Fitting a minibinder to a water stress domain protein

The surface this binder covers runs along a helix, across neighbouring strands and out to a loop, mixing nonpolar side chains with several positive charges. It belongs to a water stress and hypersensitive response domain-containing protein from unclassified Desulfobacteraceae.

Target sequence: MLRLRLWAILGMVMLSGCAGFGKSFETPRISLVNVEIREAKLFETIFNVELRIINTNETPIILKGLECRLEINGKDLALGVLDSKTEIPAFGSVKVPITLYSSVVDMVRSALHSSTKDSFSYKVTGKLRLESEAWIPPVIPFSSDGELGKDRVKKQGW

The starting binder, with 69 residues and four helices: NKLKEEYMKALEEKAKDLPSGAIELVELIIEYDGGDGDEEEIIKRMKEILEKNPDLYEDMPKIFIILLQ

The two are predicted to dock like this:
Amino acid sequence: MLRLRLWAILGMVMLSGCAGFGKSFETPRISLVNVEIREAKLFETIFNVELRIINTNETPIILKGLECRLEINGKDLALGVLDSKTEIPAFGSVKVPITLYSSVVDMVRSALHSSTKDSFSYKVTGKLRLESEAWIPPVIPFSSDGELGKDRVKKQGW
Amino acid sequence: NKLKEEYMKALEEKAKDLPSGAIELVELIIEYDGGDGDEEEIIKRMKEILEKNPDLYEDMPKIFIILLQ
């Protein structure tokens, strides 16, 4: 009884700390813009990917890092990490380049699942690392689905 | 199984645009993804194809784009 009440009080204190974020913070939205294949090996393929990050909040957001997993046609294709600072203006957007790593196996699997449409489906998932403020979460998970035109996938140098 | 057959049919439709070494490699990848057979043997055969056809690494981005179509 006493231990449970103390644990509940600690939990309420932690939630009260989060209550300082009573402002309506909206997770930035992320979409896939471009995919460029740089290098292909059986177990390591390098993709240069361009993501659009959209900030619908009334304050700027400072992105410190980004973990991203890319799925194409419902299949895991690539993953990577960005460790650089980027400011996303209030009510604005930025395009962020990120290097993702894949394999020839993942490339073929995801491509063979394509439909006859002029676009493919994608899903980007991961975590945003933000410059911490008392009212801004320092790490935010994201998940965004979309479609990208097949003409947006290119070999590097062409 | 049904998924493997779908992949083989998709490959067949696009095979005319692929170099011959690429077709064999993609067939092995489909077999590897299906989980049938000896994984270590399939990887060994994939490596052998790439050793015999070293240009396939440079061609894989184009192969991916062709398969994606």

All structures and binding effects here are computed rather than measured, and may be mistaken. Every swap is made in the binder, and each mutant is built on and compared with the best design so far.

Do M to L at position 60 and P to L at position 61 make a better or a worse binder? In helix 4, M60 touches target A40 and V104, and P61 touches target I37, A40 and K155.

Result: A worse binder is predicted, with no reliable placement on the target, so both swaps are dropped. Replacing the compact proline may disturb this end of the helix, though the two effects cannot be separated.

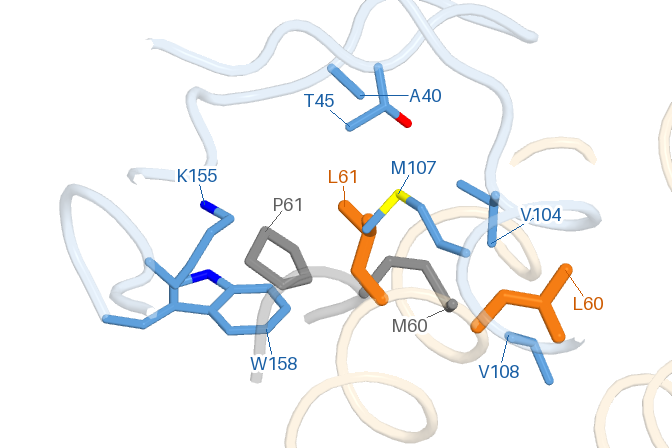
The swaps to L60 and L61, with old side chains gray, new ones orange and target residues, including A40, V104 and K155, blue. Only one of the repeated predictions is pictured each time, with dashes for its possible hydrogen bonds; the discussion ignores those that don't recur across predictions.

Keep or toss L to F at position 25, V to E at 26, Y to R at 57 and K to Y at 62? L25 grazes target V104, V26 meets target V108, Y57 lies against target K41, and K62 has no lasting contact.

Result: Toss; predicted binding worsens greatly, and the complex is uncertain. A charge facing nonpolar target V108 is one plausible cause among several.

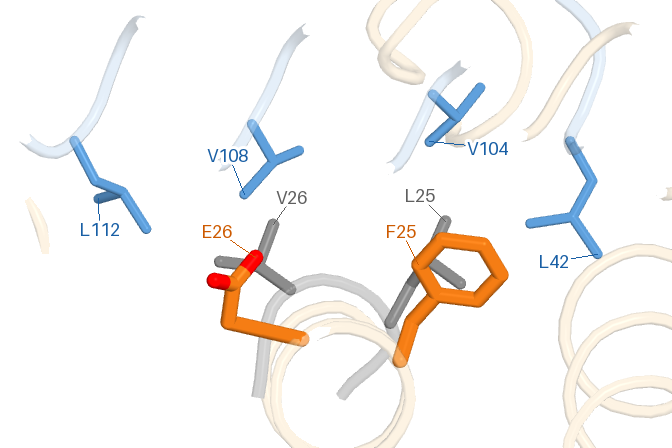
The swaps to F25 and E26, overlaid on the earlier pose, with target L42, V104 and V108.

Is the mutant with I to V at position 29 and Y to E at position 57 stronger or weaker? I29, in helix 2, touches target V104, V105 and V108, while Y57 rests on target K41.

Result: Stronger, by prediction, and both swaps carry forward. V29 gives up target V104. E57 stays against target K41 and adds a hydrogen bond to the backbone of target L42, while binder I43 and K47 reach target F43. A better hold on this loop may explain the gain.

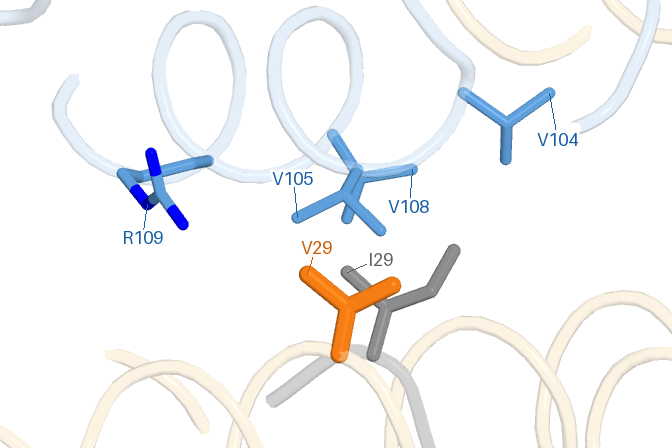
The swap to V29, with target V104, V105, V108 and R109.

Are L to V at position 3 and F to R at position 64 deleterious to binding? L3 only brushes target H113, whereas F64 sits among target I37, F47, M107, A111 and V153.

Result: Yes, severely so in the prediction, which finds no dependable binding arrangement. Arginine probably cannot bury its charge in the oily pocket that phenylalanine fills, although it is not tested alone.

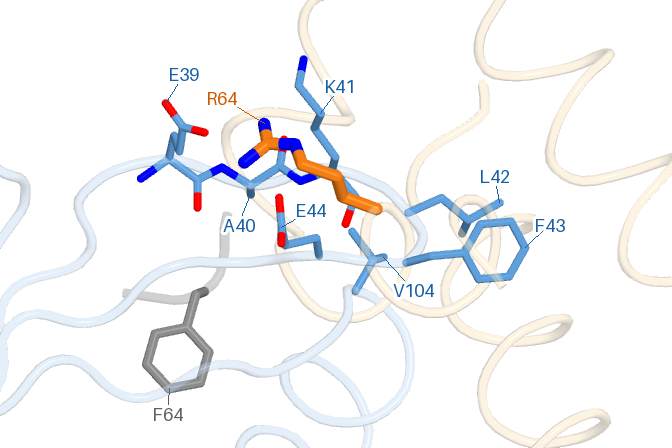
The swap to R64, overlaid on the earlier pose, with target A40, K41, L42 and V104.

Does K to D at position 62 make a better or a worse binder? This helix 4 lysine has no regular partner on the target.

Result: A far worse binder is predicted, and its placement is unclear. The contacts do not explain the loss.

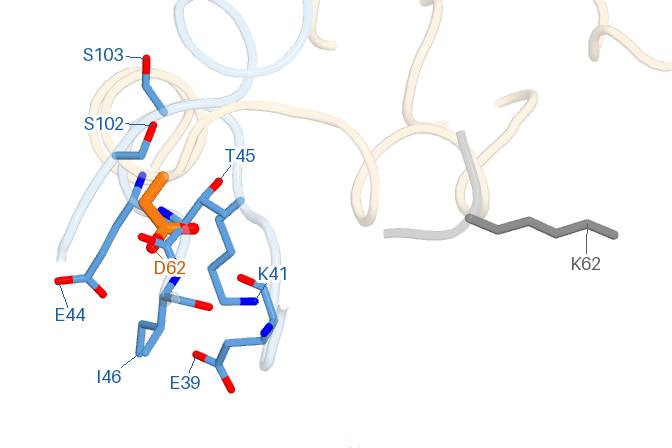
The swap to D62, overlaid on the earlier pose, with target E39, K41 and E44.

L to F at position 50 and L to R at position 67: keep or toss? L50, in helix 3, contacts target L42, and L67, in helix 4, contacts target V108.

Result: Toss; computed binding falls sharply, with no trustworthy complex. Arginine seems a poor match for the target's valine, and the bulkier F50 may contribute.

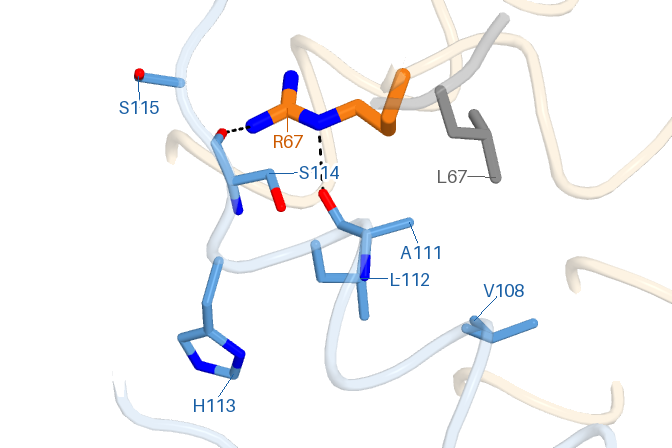
The swap to R67, with target V108, A111 and L112.

Is the mutant with L to P at position 25 stronger or weaker than the best design so far? L25 lies in helix 2 and hardly reaches target V104.

Result: Much weaker, as modelled, with no settled position on the target. Proline lacks the backbone hydrogen a helix needs for bonding, so it probably distorts helix 2.

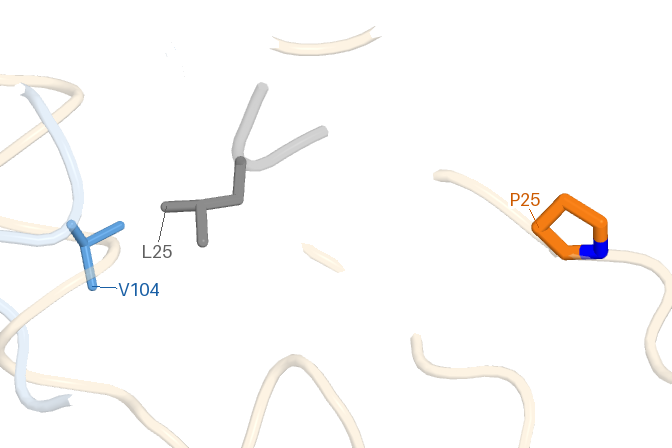
The swap to P25, overlaid on the earlier pose, with target V104.

Is L to K at position 67 deleterious? The leucine leans on target V108.

Result: Yes, predicted binding suffers badly, and no convincing fit emerges. This swap stands alone, which suggests that position 67 needs a nonpolar side chain and that R67 could account for the earlier loss.

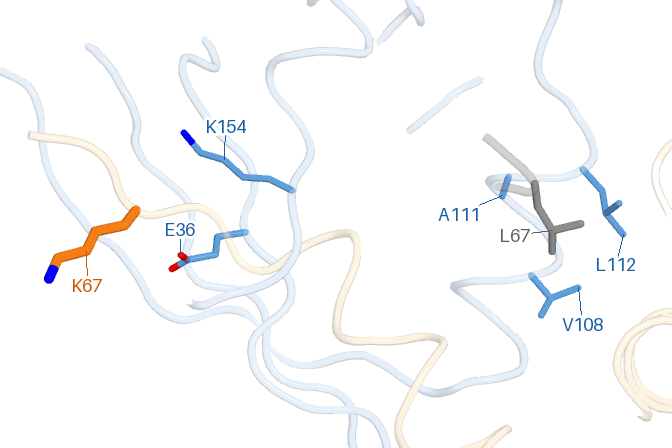
The swap to K67, overlaid on the earlier pose, with target V108, A111 and L112.

Does K to F at position 47 give a better or a worse binder? K47, in helix 3, touches target F43.

Result: Neither; predicted binding stays comparable, and lysine remains. F47 contacts both L42 and F43 of the target, but the extra packing apparently adds little.

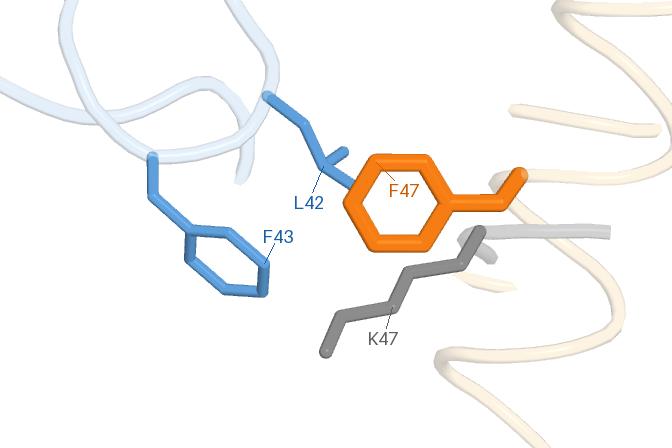
The swap to F47, with target L42 and F43.

Keep or toss V to R at position 29, K to Y at 47, L to M at 68 and Q to T at 69? V29 touches target V105 and V108, and K47 touches target F43. L68 nestles against target A111, F120 and V153 and makes backbone hydrogen bonds to target S114 and K150; Q69 also makes one to that lysine.

Result: Toss; modelled binding is far poorer, and the docking is doubtful. Arginine among the target's valines is a likely culprit, but the other swaps may share the blame.

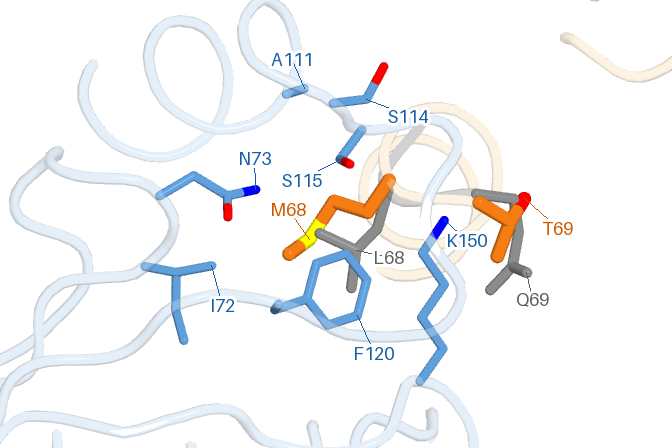
The swaps to M68 and T69, with target A111, S114, F120 and K150.

Is the mutant with E to A at position 58 stronger or weaker? E58, in helix 4, only skims target K155.

Result: Neither; it is predicted to be about on par, and glutamate stays. Alanine makes the same marginal contact, so the charge here seems to matter little.

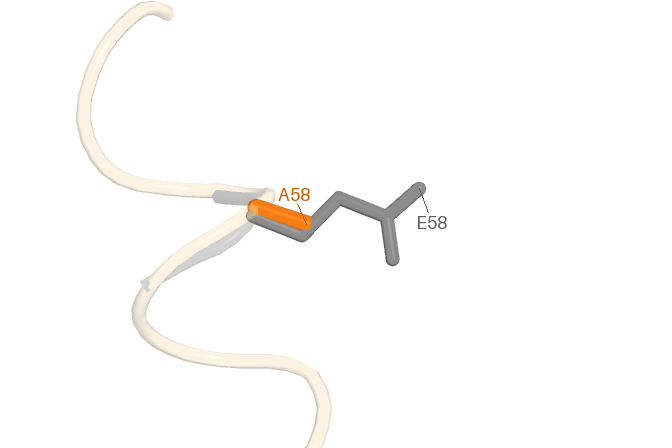
The swap to A58, with no target residue close enough to draw.

Is M to Q at position 60 deleterious? The methionine lies against target A40 and V104.

Result: Yes, strongly, according to the prediction, which cannot place the mutant reliably. Glutamine is similar in size, so the likely trouble is its polar amide between two nonpolar partners.

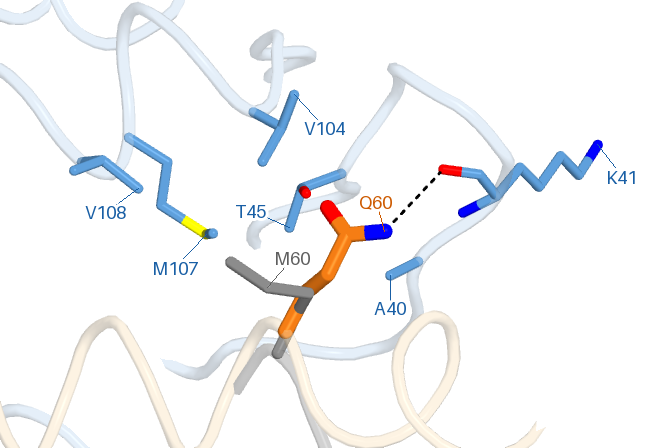
The swap to Q60, with target A40, K41 and V104.

Does E to F at position 6 make a better or a worse binder? E6 sits in helix 1 without a consistent target contact.

Result: A better binder is predicted, and it becomes the best design so far. F6 packs against target H113, while binder K47 loses target F43. Contact between the two rings plausibly extends the interface.

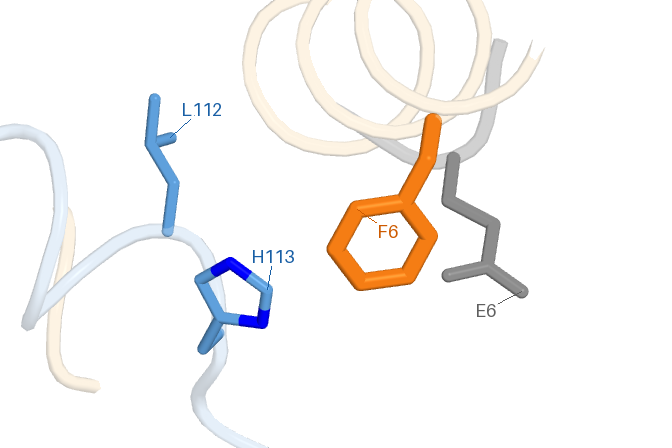
The swap to F6, with target L112 and H113.

V to I at position 29 and M to L at position 60: keep or toss? V29 meets target V105 and V108, and M60 meets target A40 and V104.

Result: Keep both; predicted binding improves. The restored I29 regains target V104, L60 adds target K41, and binder L67 picks up target L112, though binder I65 loses target K155. Snugger packing around target V104 may be the reason. In hindsight, leucine at 61 looks the likelier problem in the first mutant.

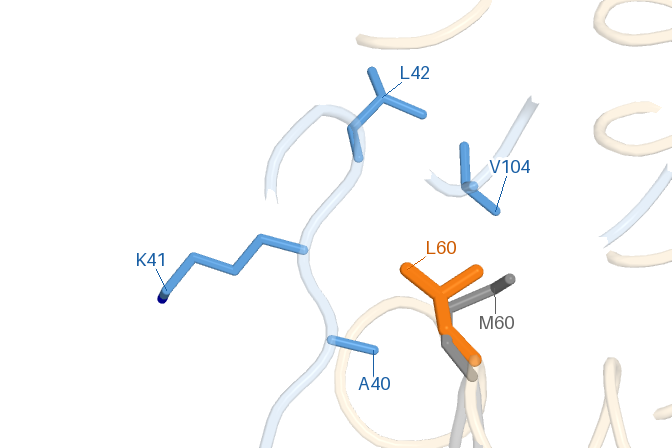
The swap to L60, with target A40, K41, L42 and V104.

Is the mutant with D to E at position 33 and L to D at position 68 stronger or weaker? D33, in helix 2, forms a salt bridge with target R109, and L68 fits against target A111, F120 and V153.

Result: Far weaker, as computed, with no credible complex. Putting aspartate in a nonpolar pocket probably costs more than lengthening the acid at 33, though neither swap is isolated.

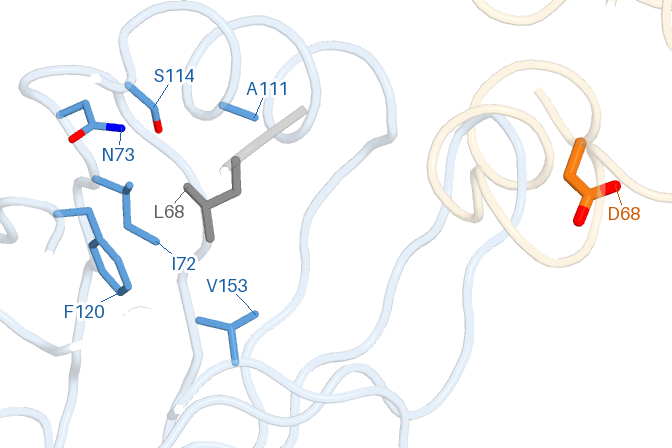
The swap to D68, overlaid on the earlier pose, with target A111, F120 and V153.

Are P to G at position 61 and K to D at position 62 deleterious? P61 contacts target I37, A40 and K155, while K62 has no stable partner.

Result: No, the pair is predicted to be neutral, and it is not adopted. G61 only grazes the proline's partners, but D62 forms a salt bridge with target K155, and binder A10 reaches target L112. These gains may offset the lost packing. D62 fares much better than it does alone, perhaps because glycine frees the backbone, although positions 6, 29 and 60 also differ by now.

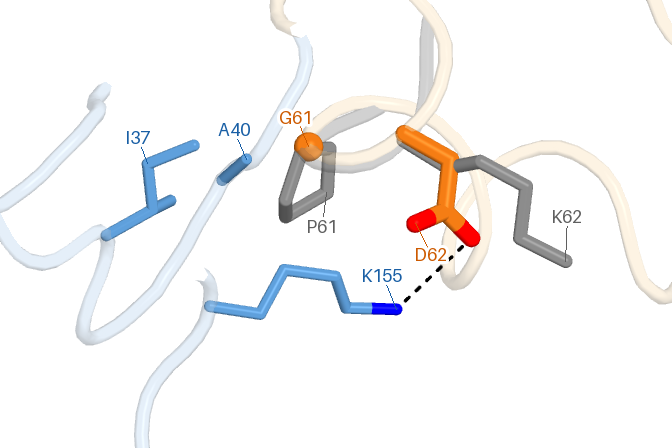
The swaps to G61 and D62, with target I37, A40 and K155.

Do F to L at position 6 and L to F at position 25 make a better or a worse binder? F6 rests on target H113, and L25 now just brushes target L42.

Result: A much worse binder is predicted. F25 packs against target L42 and V104, but L6 has no lasting hold on target H113, and binder L60 loses target K41. Either the missing ring at 6 or crowding by the new one at 25 could be responsible.

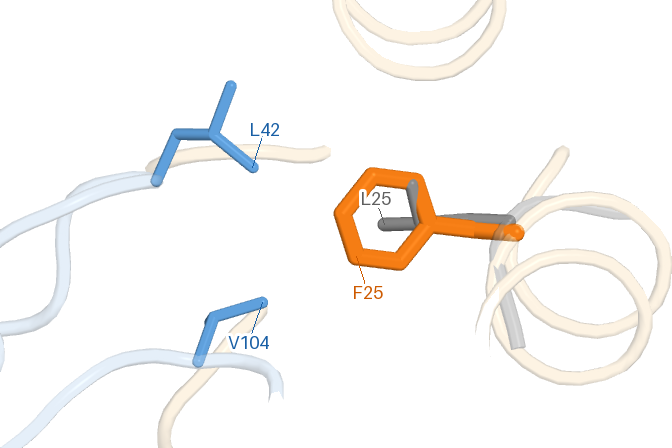
The swap to F25, with target L42 and V104.

L to M at position 60 and L to N at position 68: keep or toss? L60 touches target A40, K41 and V104, and L68 touches target A111, F120 and V153.

Result: Toss; expected binding drops steeply, and the binder's position is unresolved. Methionine serves at 60 in earlier designs, so suspicion falls mainly on the polar asparagine.

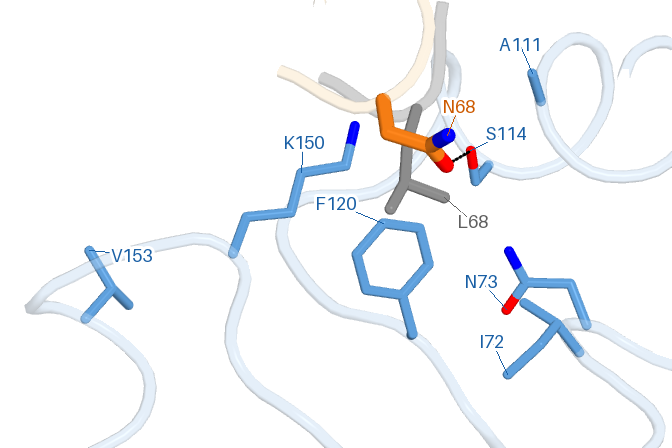
The swap to N68, with target A111, F120 and V153.

Is the mutant with K to L at position 47, I to L at 49, P to G at 61 and K to D at 62 stronger or weaker? K47 now only skims target L42, P61 contacts target I37, A40 and K155, and neither I49 nor K62 steadily touches the target.

Result: Stronger, by prediction, and all four swaps are kept. L47 covers target L42 and F43, while L49 stays off the interface. Again G61 makes only faint contact, D62 pairs with target K155, and binder A10 meets target L112. Binder V26 loses target V108, and binder D33 stops packing against target R109 but keeps the salt bridge. Since G61 and D62 together are neutral, the helix 3 swaps probably tip the balance, perhaps through L47's nonpolar contacts.

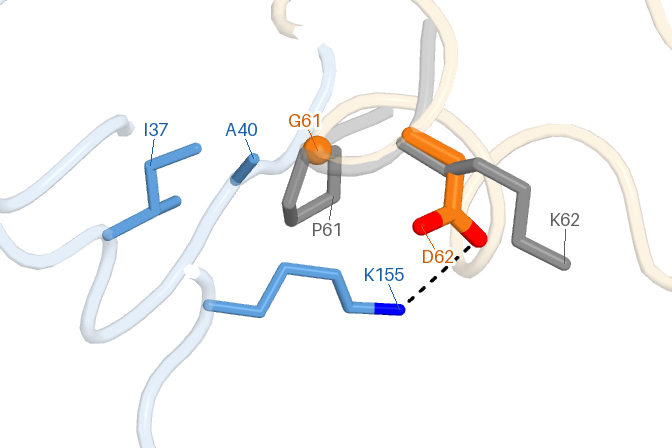
The swaps to G61 and D62, with target I37, A40 and K155.

That mutant is the best overall, with a confidently modelled interface and far better predicted binding than the start. Its new residues are F6, L47, L49, E57, L60, G61 and D62.

Final sequence: NKLKEFYMKALEEKAKDLPSGAIELVELIIEYDGGDGDEEEIIKRMLELLEKNPDLEEDLGDIFIILLQ

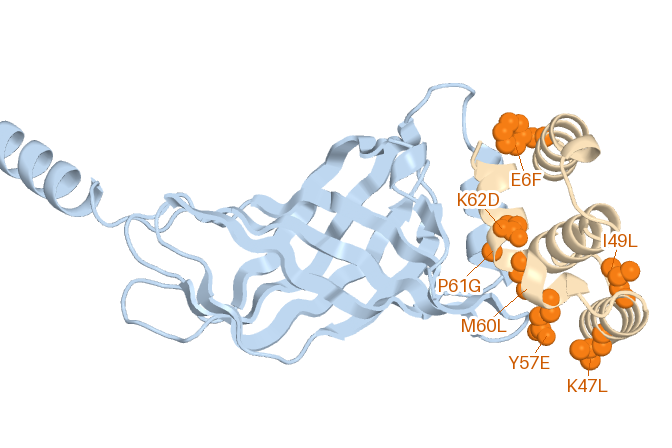
The whole final complex, with the target pale blue, the binder pale orange and side chains that differ from the start as orange spheres.

For this target, the predictions favor a nonpolar core on binder helix 4. F64 fills the pocket around target I37, F47 and M107, L68 meets target A111, F120 and V153, and L60 and L67 join I29 of helix 2 in covering target V104 and V108. Around that core, they favor an aromatic ring at position 6 beside target H113 and, with less direct evidence, leucines at 47 and 50 against the target's L42 and F43 loop. Acids at 33, 57 and 62 face target R109, K41 and K155, although D62 is tolerated only in designs that also carry G61.

The predictions argue against charged or polar side chains at 60 and 67, and probably at 26, 29, 64 and 68, where such swaps come only alongside others. They also disfavor proline within helix 2, and possibly a bulky ring at position 25.